Student: The surface this antibody Fv covers on YbaB, a nucleoid-associated protein from Rhodococcus rhodnii, spans a strand, the adjoining loop and a helical face.

The target sequence is: MTTPQPAPGAPDIDAIVERVQNQVAVLDQALGDLQGVRGRASSPDGLVTAEVDGNGALVGLWIDDAVARHDAAHVAMLVTQTASRAAADASAHREQLMATFADDFADPPR

The starting Fv is: VH: EVQLVESGGGLVQPGGSLRLSCAASGFTVSDDGVHWVRQAPGKGLEWVAVIFPQIDYTAYADSVKGRFTISADTSKNTAYLQMNSLRAEDTAVYYCARSDFGDSNLLDYWGQGTLVTVSS VL: DIQMTQSPSSLSASVGDRVTITCRASQDISRHLAWYQQKPGKAPKLLIYSASTLQSGVPSRFSGSGSGTDFTLTISSLQPEDFATYYCQQADTPPITFGQGTKVEIK

This is the structural model for those sequences.
């Protein structure tokens, strides 16, 4: 298959296709990276640790036995607050990725 | 507007005692955390103590454990640092700083500090 | 305790320079890192939390990056008001610990 020589002033189709392919690669990388987003946090006393995914869904929860000195309402509050803080950490991770994506999409690496 | 104002600093002899106050406004001390952080003259920042009244949690740096006590009076929206058995190495500017309960190790607002000098 | 090591301990720069300060944690702290600015005779001021999130009111010339153990504060174009000492602080595991500080001076 031979590539025809472009006429003067005609667009270079191969360069356009390459640029679009590079932009698709950047998008595909960003989607993959977003699937890997995680957030993690611990309670102030260290007795509860939570991990969430990029959607804020809980994917890990670790509770120290010492938490048993507290009643159930206190434990529920610690879990809720810790998970919420983990979600904020995941949001920070996502914001870092989105900033990199915006830069790379506008000026794809080669 | 979140503000913290420290008071109670001064000159004290070694072995003496001093109580620092941290008057808070713009947030509720009972719902959040208050830390004390100190800075010796010309030196860096050293964390000292924290209180989270909502969960009855306090913690101290090893350098001050057994000598310093952090407390809060929620009716006055004020935290305190009782400093006993003071030593020359406790000489520093003492800052209080707020932590939101959700970011318990983050110090988002600071007071202007109060100077404690421990000297013969 | 988690030890925080800042580099450099001081630097001299001109207005308009790009300035980079690094901070290393003795163990993985995820993104739980804060940066503070302290001017002489003043309290520290929070600049960046969660490694890269700017505190409200902080100019966009400040940016932070990193995760795990290695973190960077960057000032893209140094301004006269940026001459100060900068501290990193791990916010992952009590007790809270700070780096030794980096003094940024006018050249």
């Amino acid at each position: 298959m031979t590539t025809p020589q472009p006429a003067p002033g005609a667009p270079d189709i191969d360069a356009i296709v390459e640029r679009v392919q590079n932009q698709v690669a950047v998008l595909d990388q960003a989607l993959g990276d977003l699937q890997g987003v995680r957030g993690r946090a611990s309670s102030p006393d260290g007795l509860v640790t939570a991990e969430v995914d990029g959607n804020g869904a809980l994917v890990g929860l670790w509770i120290d036995d010492a938490v048993a000195r507290h009643d159930a309402a206190h434990v529920a509050m610690l879990v809720t607050q810790t998970a919420s803080r983990a979600a904020a950490d995941a949001s920070a991770h996502r914001e870092q990725l989105m900033a990199t994506f915006a830069d790379d999409f506008a000026d794809p690496p080669r | 507007e979140v503000q913290l104002v420290e008071s109670g600093g001064g000159l004290v002899q070694p072995g003496g005692s001093l109580r620092l106050s941290c008057a808070a406004s713009g947030f509720t001390v009972s719902d959040d955390g208050v830390h004390w952080v100190r800075q010796a003259p010309g030196k860096g920042l050293e964390w000292v103590a924290v209180i989270f009244p909502q969960i009855d949690y306090t913690a101290y740096a090893d350098s001050v454990k057994g000598r310093f006590t952090i407390s809060a009076d929620t009716s006055k929206n004020t935290a305190y640092l009782q400093m006993n058995s003071l030593r020359a190495e406790d000489t520093a500017v003492y800052y209080c700083a707020r932590s939101d309960f959700g970011d318990s190790n983050l110090l988002d607002y600071w007071g202007q500090g109060t100077l404690v000098t421990v000297s013969s | 305790d988690i030890q925080m090591t800042q580099s450099p301990s001081s630097l001299s720069a001109s207005v308009g320079d790009r300035v980079t300060i690094t901070c290393r944690a003795s163990q993985d702290i995820s993104r739980h890192l804060a940066w503070y600015q302290q001017k002489p005779g003043k309290a520290p001021k929070l600049l960046i939390y969660s490694a890269s999130t700017l505190q409200s009111g902080v100019p966009s010339r400040f940016s932070g990056s990193g995760s795990g153990t290695d973190f960077t504060l960057t000032i893209s174009s140094l301004q006269p008001e940026d001459f100060a000492t900068y501290y990193c602080q791990q916010a992952d595991t009590p007790p809270i610990t700070f780096g030794q500080g980096t003094k940024v001076e006018i050249k």

Tutor: Numbering is sequential along each chain. Binder residues carry VH or VL, and all others belong to the target. Every structure and change in binding here is a prediction, not a measurement.

Student: VL Arg31 forms a salt bridge with Asp89, hydrogen-bonds to the Arg38 backbone and rests against His93. Is VL Arg31Asp a gain or a loss for binding?

Tutor: A predicted loss, with no reliable placement on the target. An acid beside Asp89 probably causes repulsion.

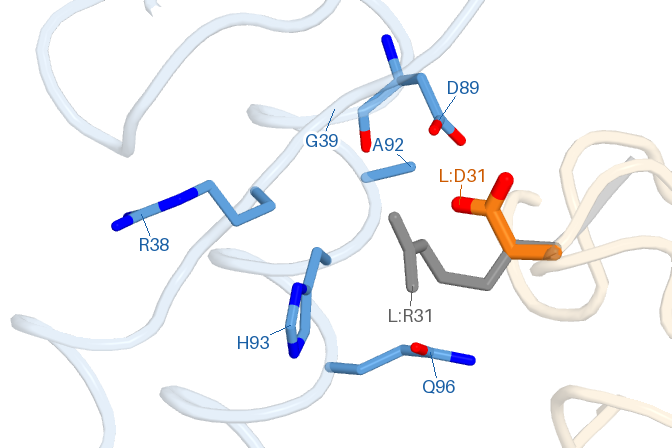
VL Arg31Asp is overlaid on the earlier pose near Arg38, Asp89 and His93, with the old side chain gray, the new orange and the target blue. The close-ups each come from a single predicted structure, whose polar contacts are dashed; a bond that most other predictions lack is treated as absent in the text.

Student: VH Phe101 touches Pro44 and Gln81, while VH Asn105 has no steady contact. Would combining VH Phe101Asp, VH Asn105Thr and VL Arg31Asn loosen the grip?

Tutor: Yes, the modelled grip loosens greatly, and no convincing pose emerges. Replacing an aromatic ring with a charge may hurt, but the three effects cannot be separated.

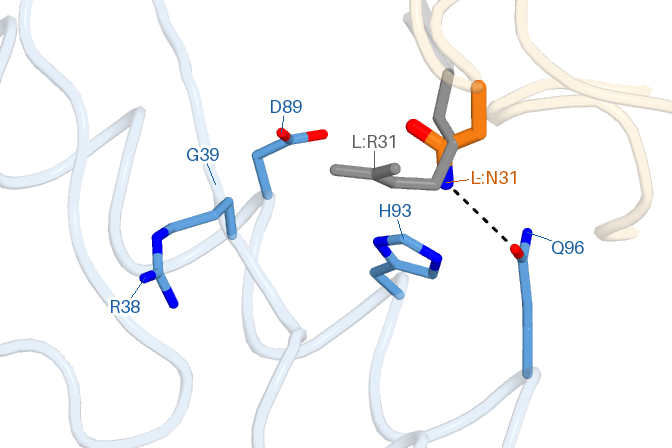
VL Arg31Asn is shown with Arg38, Asp89 and His93.

Student: VH Ser104, in CDR-H3, lies against Pro44. Does VH Ser104Lys make a better or worse binder?

Tutor: A worse one, by prediction, with an uncertain pose. A positive charge may sit poorly near Arg85.

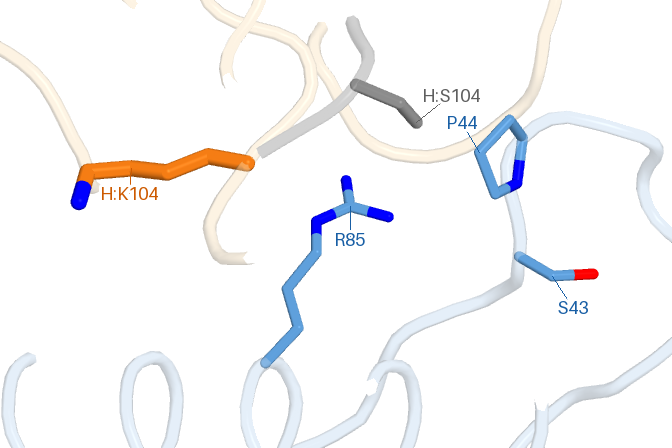
VH Ser104Lys is overlaid on the earlier pose beside Pro44 and Arg85.

Student: VL Asp28, in CDR-L1, grazes Arg40. Is VL Asp28Glu a gain or a loss?

Tutor: The prediction is a wash, so the starting sequence remains the working design. The longer acid finds no steady partner, but there seems little contact to lose.

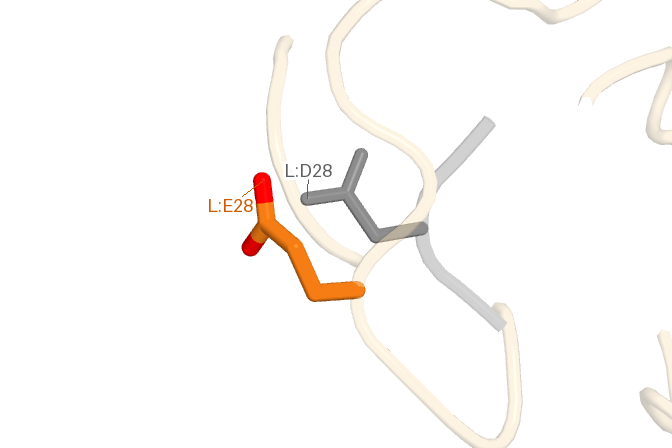
VL Asp28Glu is shown with no target residue close enough to draw.

Student: Back at the serine against Pro44, would VH Ser104Gln lose grip?

Tutor: No, its predicted grip tightens, and it becomes the working design. Glutamine still touches Pro44. VH Phe101 gains Met77, and VL Arg31 gains Ala92 and the Asp89 backbone, although a contact with His74 and a hydrogen bond to Gln96 disappear. Extra reach without lysine's charge may seat the Fv better.

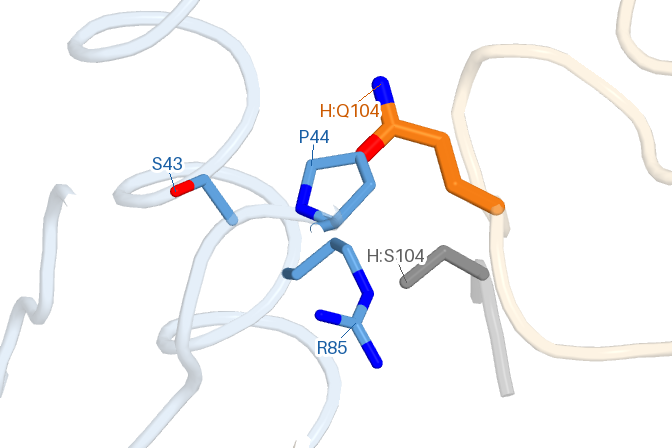
VH Ser104Gln is shown with Ser43, Pro44 and Arg85.

Student: VL Ala91, in CDR-L3, hydrogen-bonds to Arg85 through its backbone. Is VL Ala91Glu better or worse?

Tutor: Far worse in the model, without a dependable pose. A backbone bond needs no acidic side chain, and glutamate may not fit.

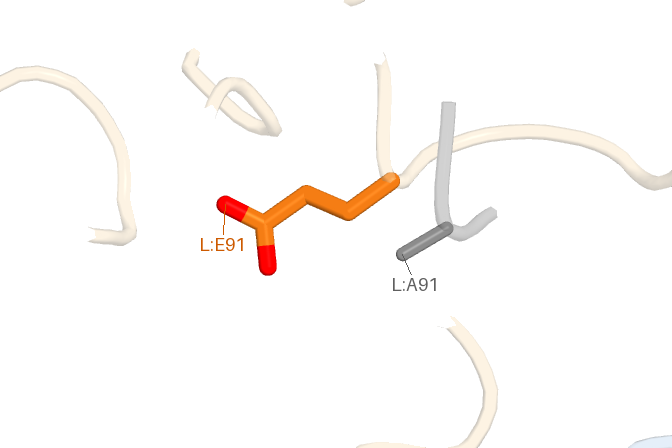
VL Ala91Glu is shown with no target residue within drawing range.

Student: In the working design, VL Asp28 now forms a salt bridge with Arg40. Is VL Asp28Phe a gain or a loss?

Tutor: A large computed loss, leaving the placement unclear. Since glutamate is tolerated, this position probably prefers an acid to a bulky hydrophobic ring.

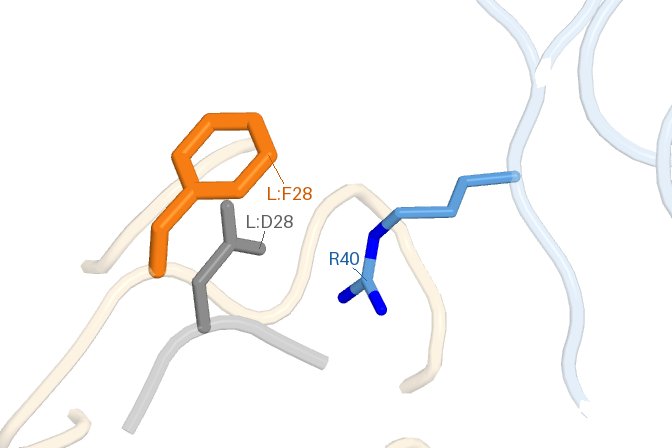
VL Asp28Phe is shown with Arg40.

Student: VL Ser30 hydrogen-bonds to Asp89. Would VL Ser30Val lose grip?

Tutor: Yes, its grip is expected to loosen sharply, and no pose is trustworthy. Valine lacks the hydroxyl for that bond, which is a likely cause.

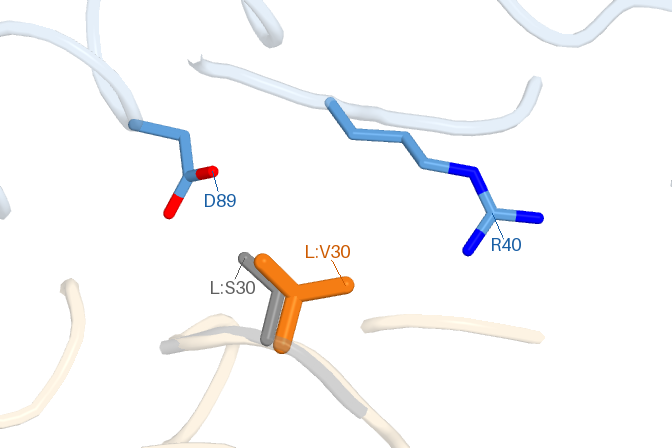
VL Ser30Val is shown with Arg40 and Asp89.

Student: At that same partner of Asp89, does VL Ser30Thr make a better or worse binder?

Tutor: A worse one, as modelled. Threonine keeps the bond and touches Arg40, but VL Asp92 loses its salt bridge to Arg40, and VL Pro94 leaves Asp45. Valine and threonine both branch near the backbone, which may crowd this spot.

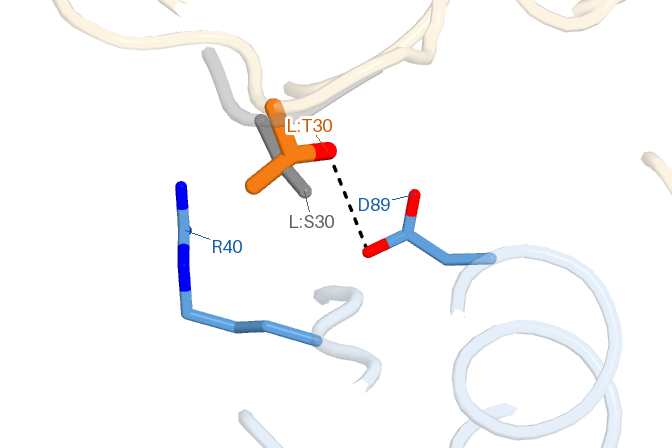
VL Ser30Thr is shown with Arg40 and Asp89.

Student: VH Asp103 now only brushes Arg85, and VH Leu106 has no steady contact. Is VH Asp103Glu with VH Leu106Gln a gain or a loss?

Tutor: A predicted gain, and both mutations are kept. Neither new residue touches the target consistently, so the contacts do not explain it.

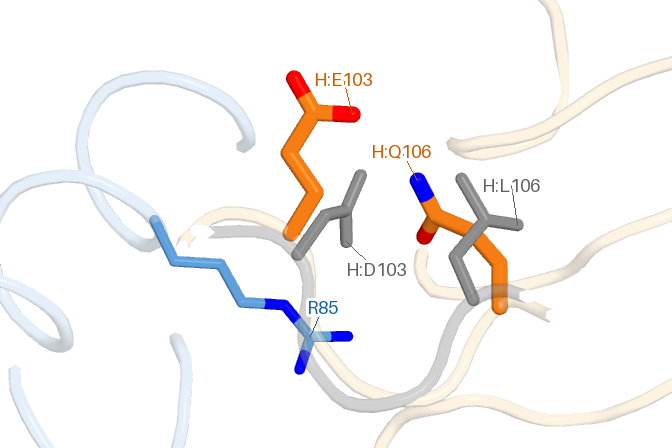
VH Asp103Glu and VH Leu106Gln are shown with Arg85.

Student: In CDR-H2, VH Ile55 nestles against Pro44, Asp45 and Leu78, while VH Asp56 skims His70. Would VH Ile55Gly with VH Asp56Asn lose grip?

Tutor: Yes, the computed grip loosens greatly. Glycine's backbone bonds to His74, and asparagine grazes Asp71 and His74, but VH Phe52 and VH Phe101 both leave Pro44. Losing isoleucine's bulk may unsettle that cluster, though neither mutation is tested alone.

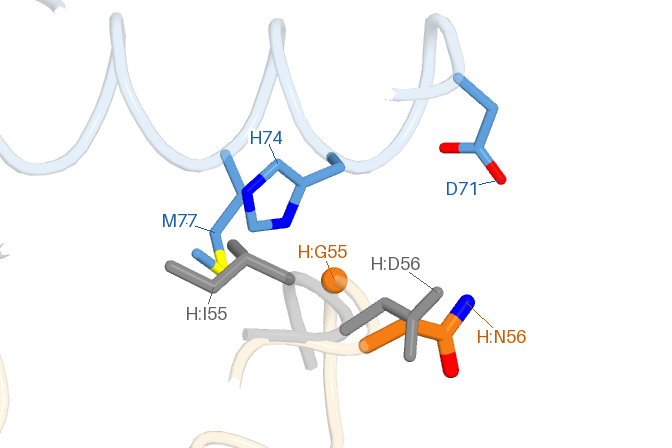
VH Ile55Gly and VH Asp56Asn appear near Asp71, His74 and Met77, with the old binder overlaid on the new pose.

Student: VH Asn105 now lightly touches Pro44 and Arg85. Is VH Asn105Gln better or worse?

Tutor: Better, by prediction, and it joins the working design. Glutamine settles against Pro44, probably because its extra methylene closes a gap.

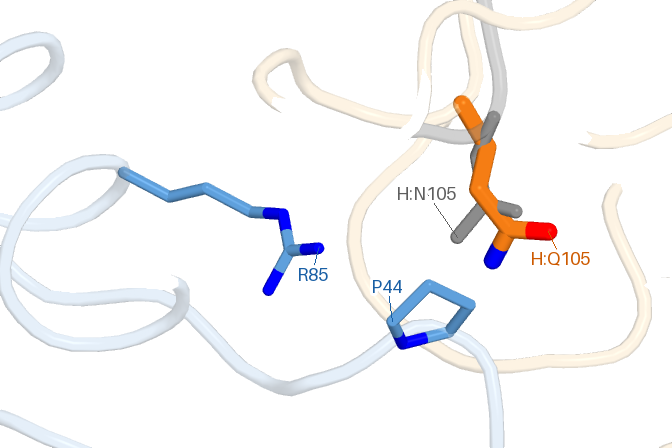
VH Asn105Gln is shown with Pro44 and Arg85.

Student: VH Phe52 contacts Pro44, VH Tyr57 contacts Pro44 and Asp45, and VL Pro94 contacts Gly46. Together, are VH Phe52Tyr, VH Tyr57Phe and VL Pro94Thr a gain or a loss?

Tutor: A modelled gain, and all three carry forward. Both rings keep their partners, while threonine hydrogen-bonds to the Pro44 backbone. Proline cannot donate such a bond, so this may contribute, but the credit belongs to the set.

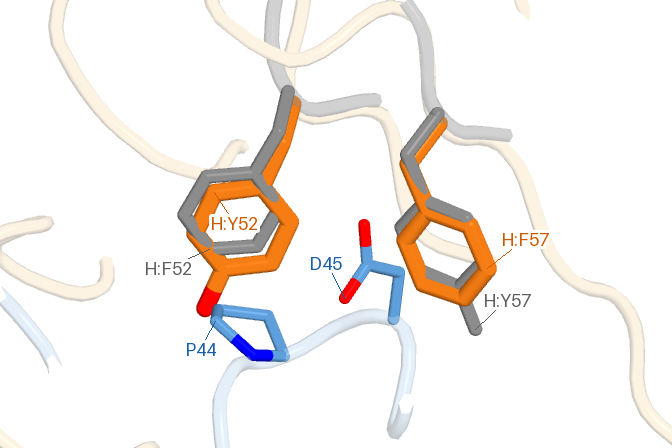
VH Tyr57Phe and VH Phe52Tyr are shown with Pro44 and Asp45.

Student: VH Gly102 grazes Gln81 and Arg85, VH Gln104 now grazes Ala41, Ser42 and Arg85, and VL Thr94 bonds to Pro44. Would a mutant with VH Gly102Ala, VH Gln104Thr and VL Thr94Pro lose grip?

Tutor: Yes, its predicted grip loosens. All three new residues make only glancing contacts. The bond to Pro44 disappears, as does one from the VH Phe101 backbone to Arg85, perhaps outweighing contacts gained elsewhere.

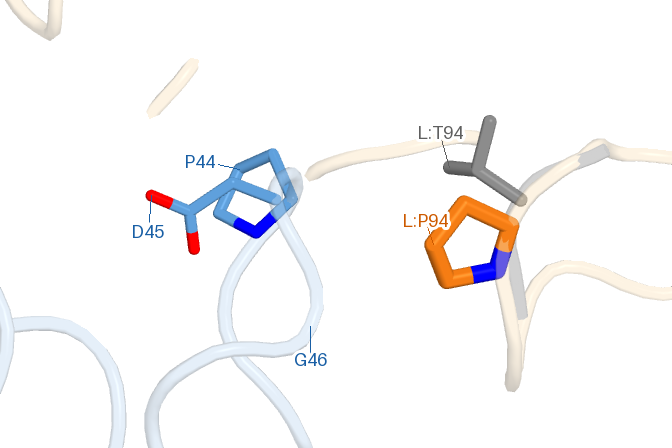
VL Thr94Pro is shown with Pro44, Asp45 and Gly46.

Student: VL Arg31 still holds Arg38 and Asp89, and lies along Ala92, His93 and Gln96. Is VL Arg31Thr better or worse?

Tutor: Neither; predicted binding stays comparable, and arginine is retained. Threonine hydrogen-bonds to Asp89 and touches Ala92 and His93, while VL Ser30 gains a bond to His93. Hydrogen bonds can apparently stand in for the salt bridge.

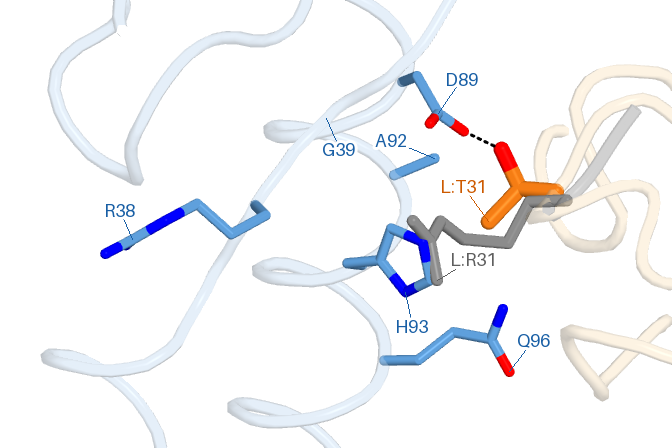
VL Arg31Thr is shown with Asp89, Ala92 and His93.

Student: VH Gln104 and VL Thr94 sit as before, and VL Ile96 has no steady contact. Together, are VH Gln104Thr, VL Thr94Pro and VL Ile96Val a gain or a loss?

Tutor: A computed loss. Threonine skims Arg85, proline skims Pro44 and Gly46, and valine finds no partner. The same bonds to Pro44 and Arg85 vanish, along with a salt bridge from VH Asp56 to Arg69. The two recurring mutations are the likely suspects, though neither is isolated.

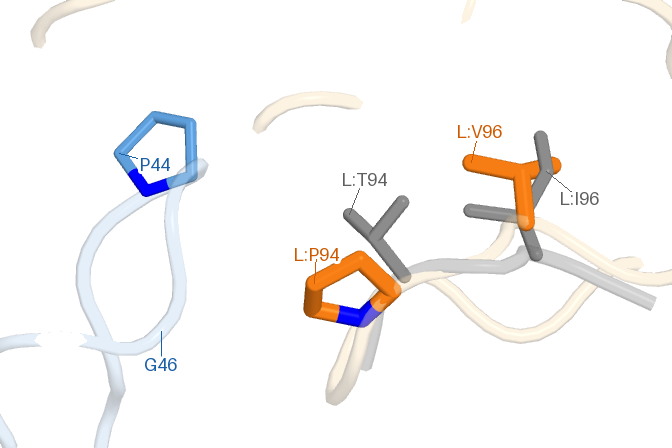
VL Thr94Pro and VL Ile96Val are shown with Pro44 and Gly46.

Student: VH Tyr52 rests on Pro44. Would VH Tyr52Asn lose grip?

Tutor: Yes, its grip is expected to loosen. Asparagine makes no lasting contact, and the Arg69 salt bridge goes too. Proline's ring probably needs the broad face that phenylalanine or tyrosine offers.

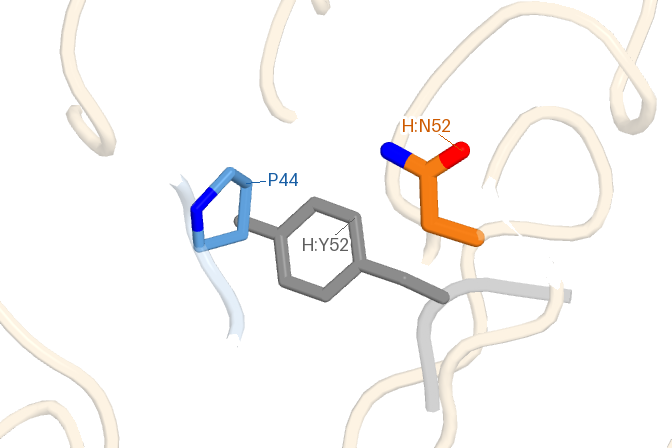
VH Tyr52Asn is shown with Pro44.

Student: Which design is best overall?

Tutor: The working design, predicted to bind far better than the start, with a confidently modelled interface. Its VH carries Phe52Tyr, Tyr57Phe, Asp103Glu, Ser104Gln, Asn105Gln and Leu106Gln, and its VL carries Pro94Thr.

Its sequence is: VH: EVQLVESGGGLVQPGGSLRLSCAASGFTVSDDGVHWVRQAPGKGLEWVAVIYPQIDFTAYADSVKGRFTISADTSKNTAYLQMNSLRAEDTAVYYCARSDFGEQQQLDYWGQGTLVTVSS VL: DIQMTQSPSSLSASVGDRVTITCRASQDISRHLAWYQQKPGKAPKLLIYSASTLQSGVPSRFSGSGSGTDFTLTISSLQPEDFATYYCQQADTTPITFGQGTKVEIK

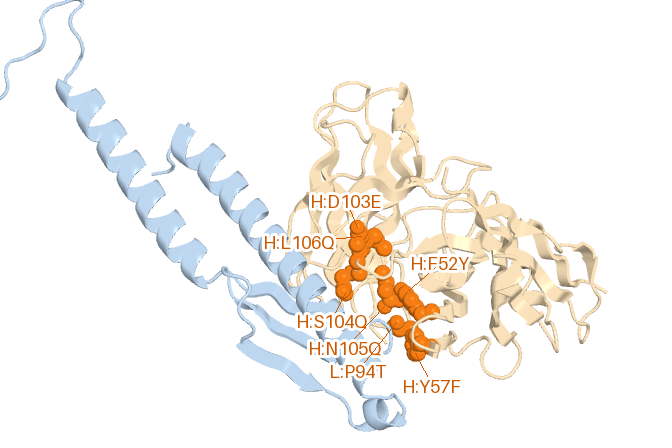
The final complex shows the target pale blue, the binder pale orange and the changed side chains as orange spheres.

Student: What does this target want from a binder?

Tutor: The predictions favor enclosing Pro44 with aromatic rings at VH 52, 57 and 101, isoleucine at VH 55 and glutamine at VH 105, with threonine at VL 94 bonding to its backbone. They also favor neutral glutamine at VH 104 and backbone bonds from CDR-H3 to Arg85. Asp89 suits serine at VL 30 and arginine or threonine at VL 31, while Arg40 suits acids at VL 28 and 92.

They argue against an acid at VL 31 or 91, lysine at VH 104, branching at VL 30, phenylalanine at VL 28, and stripping away the bulk around Pro44.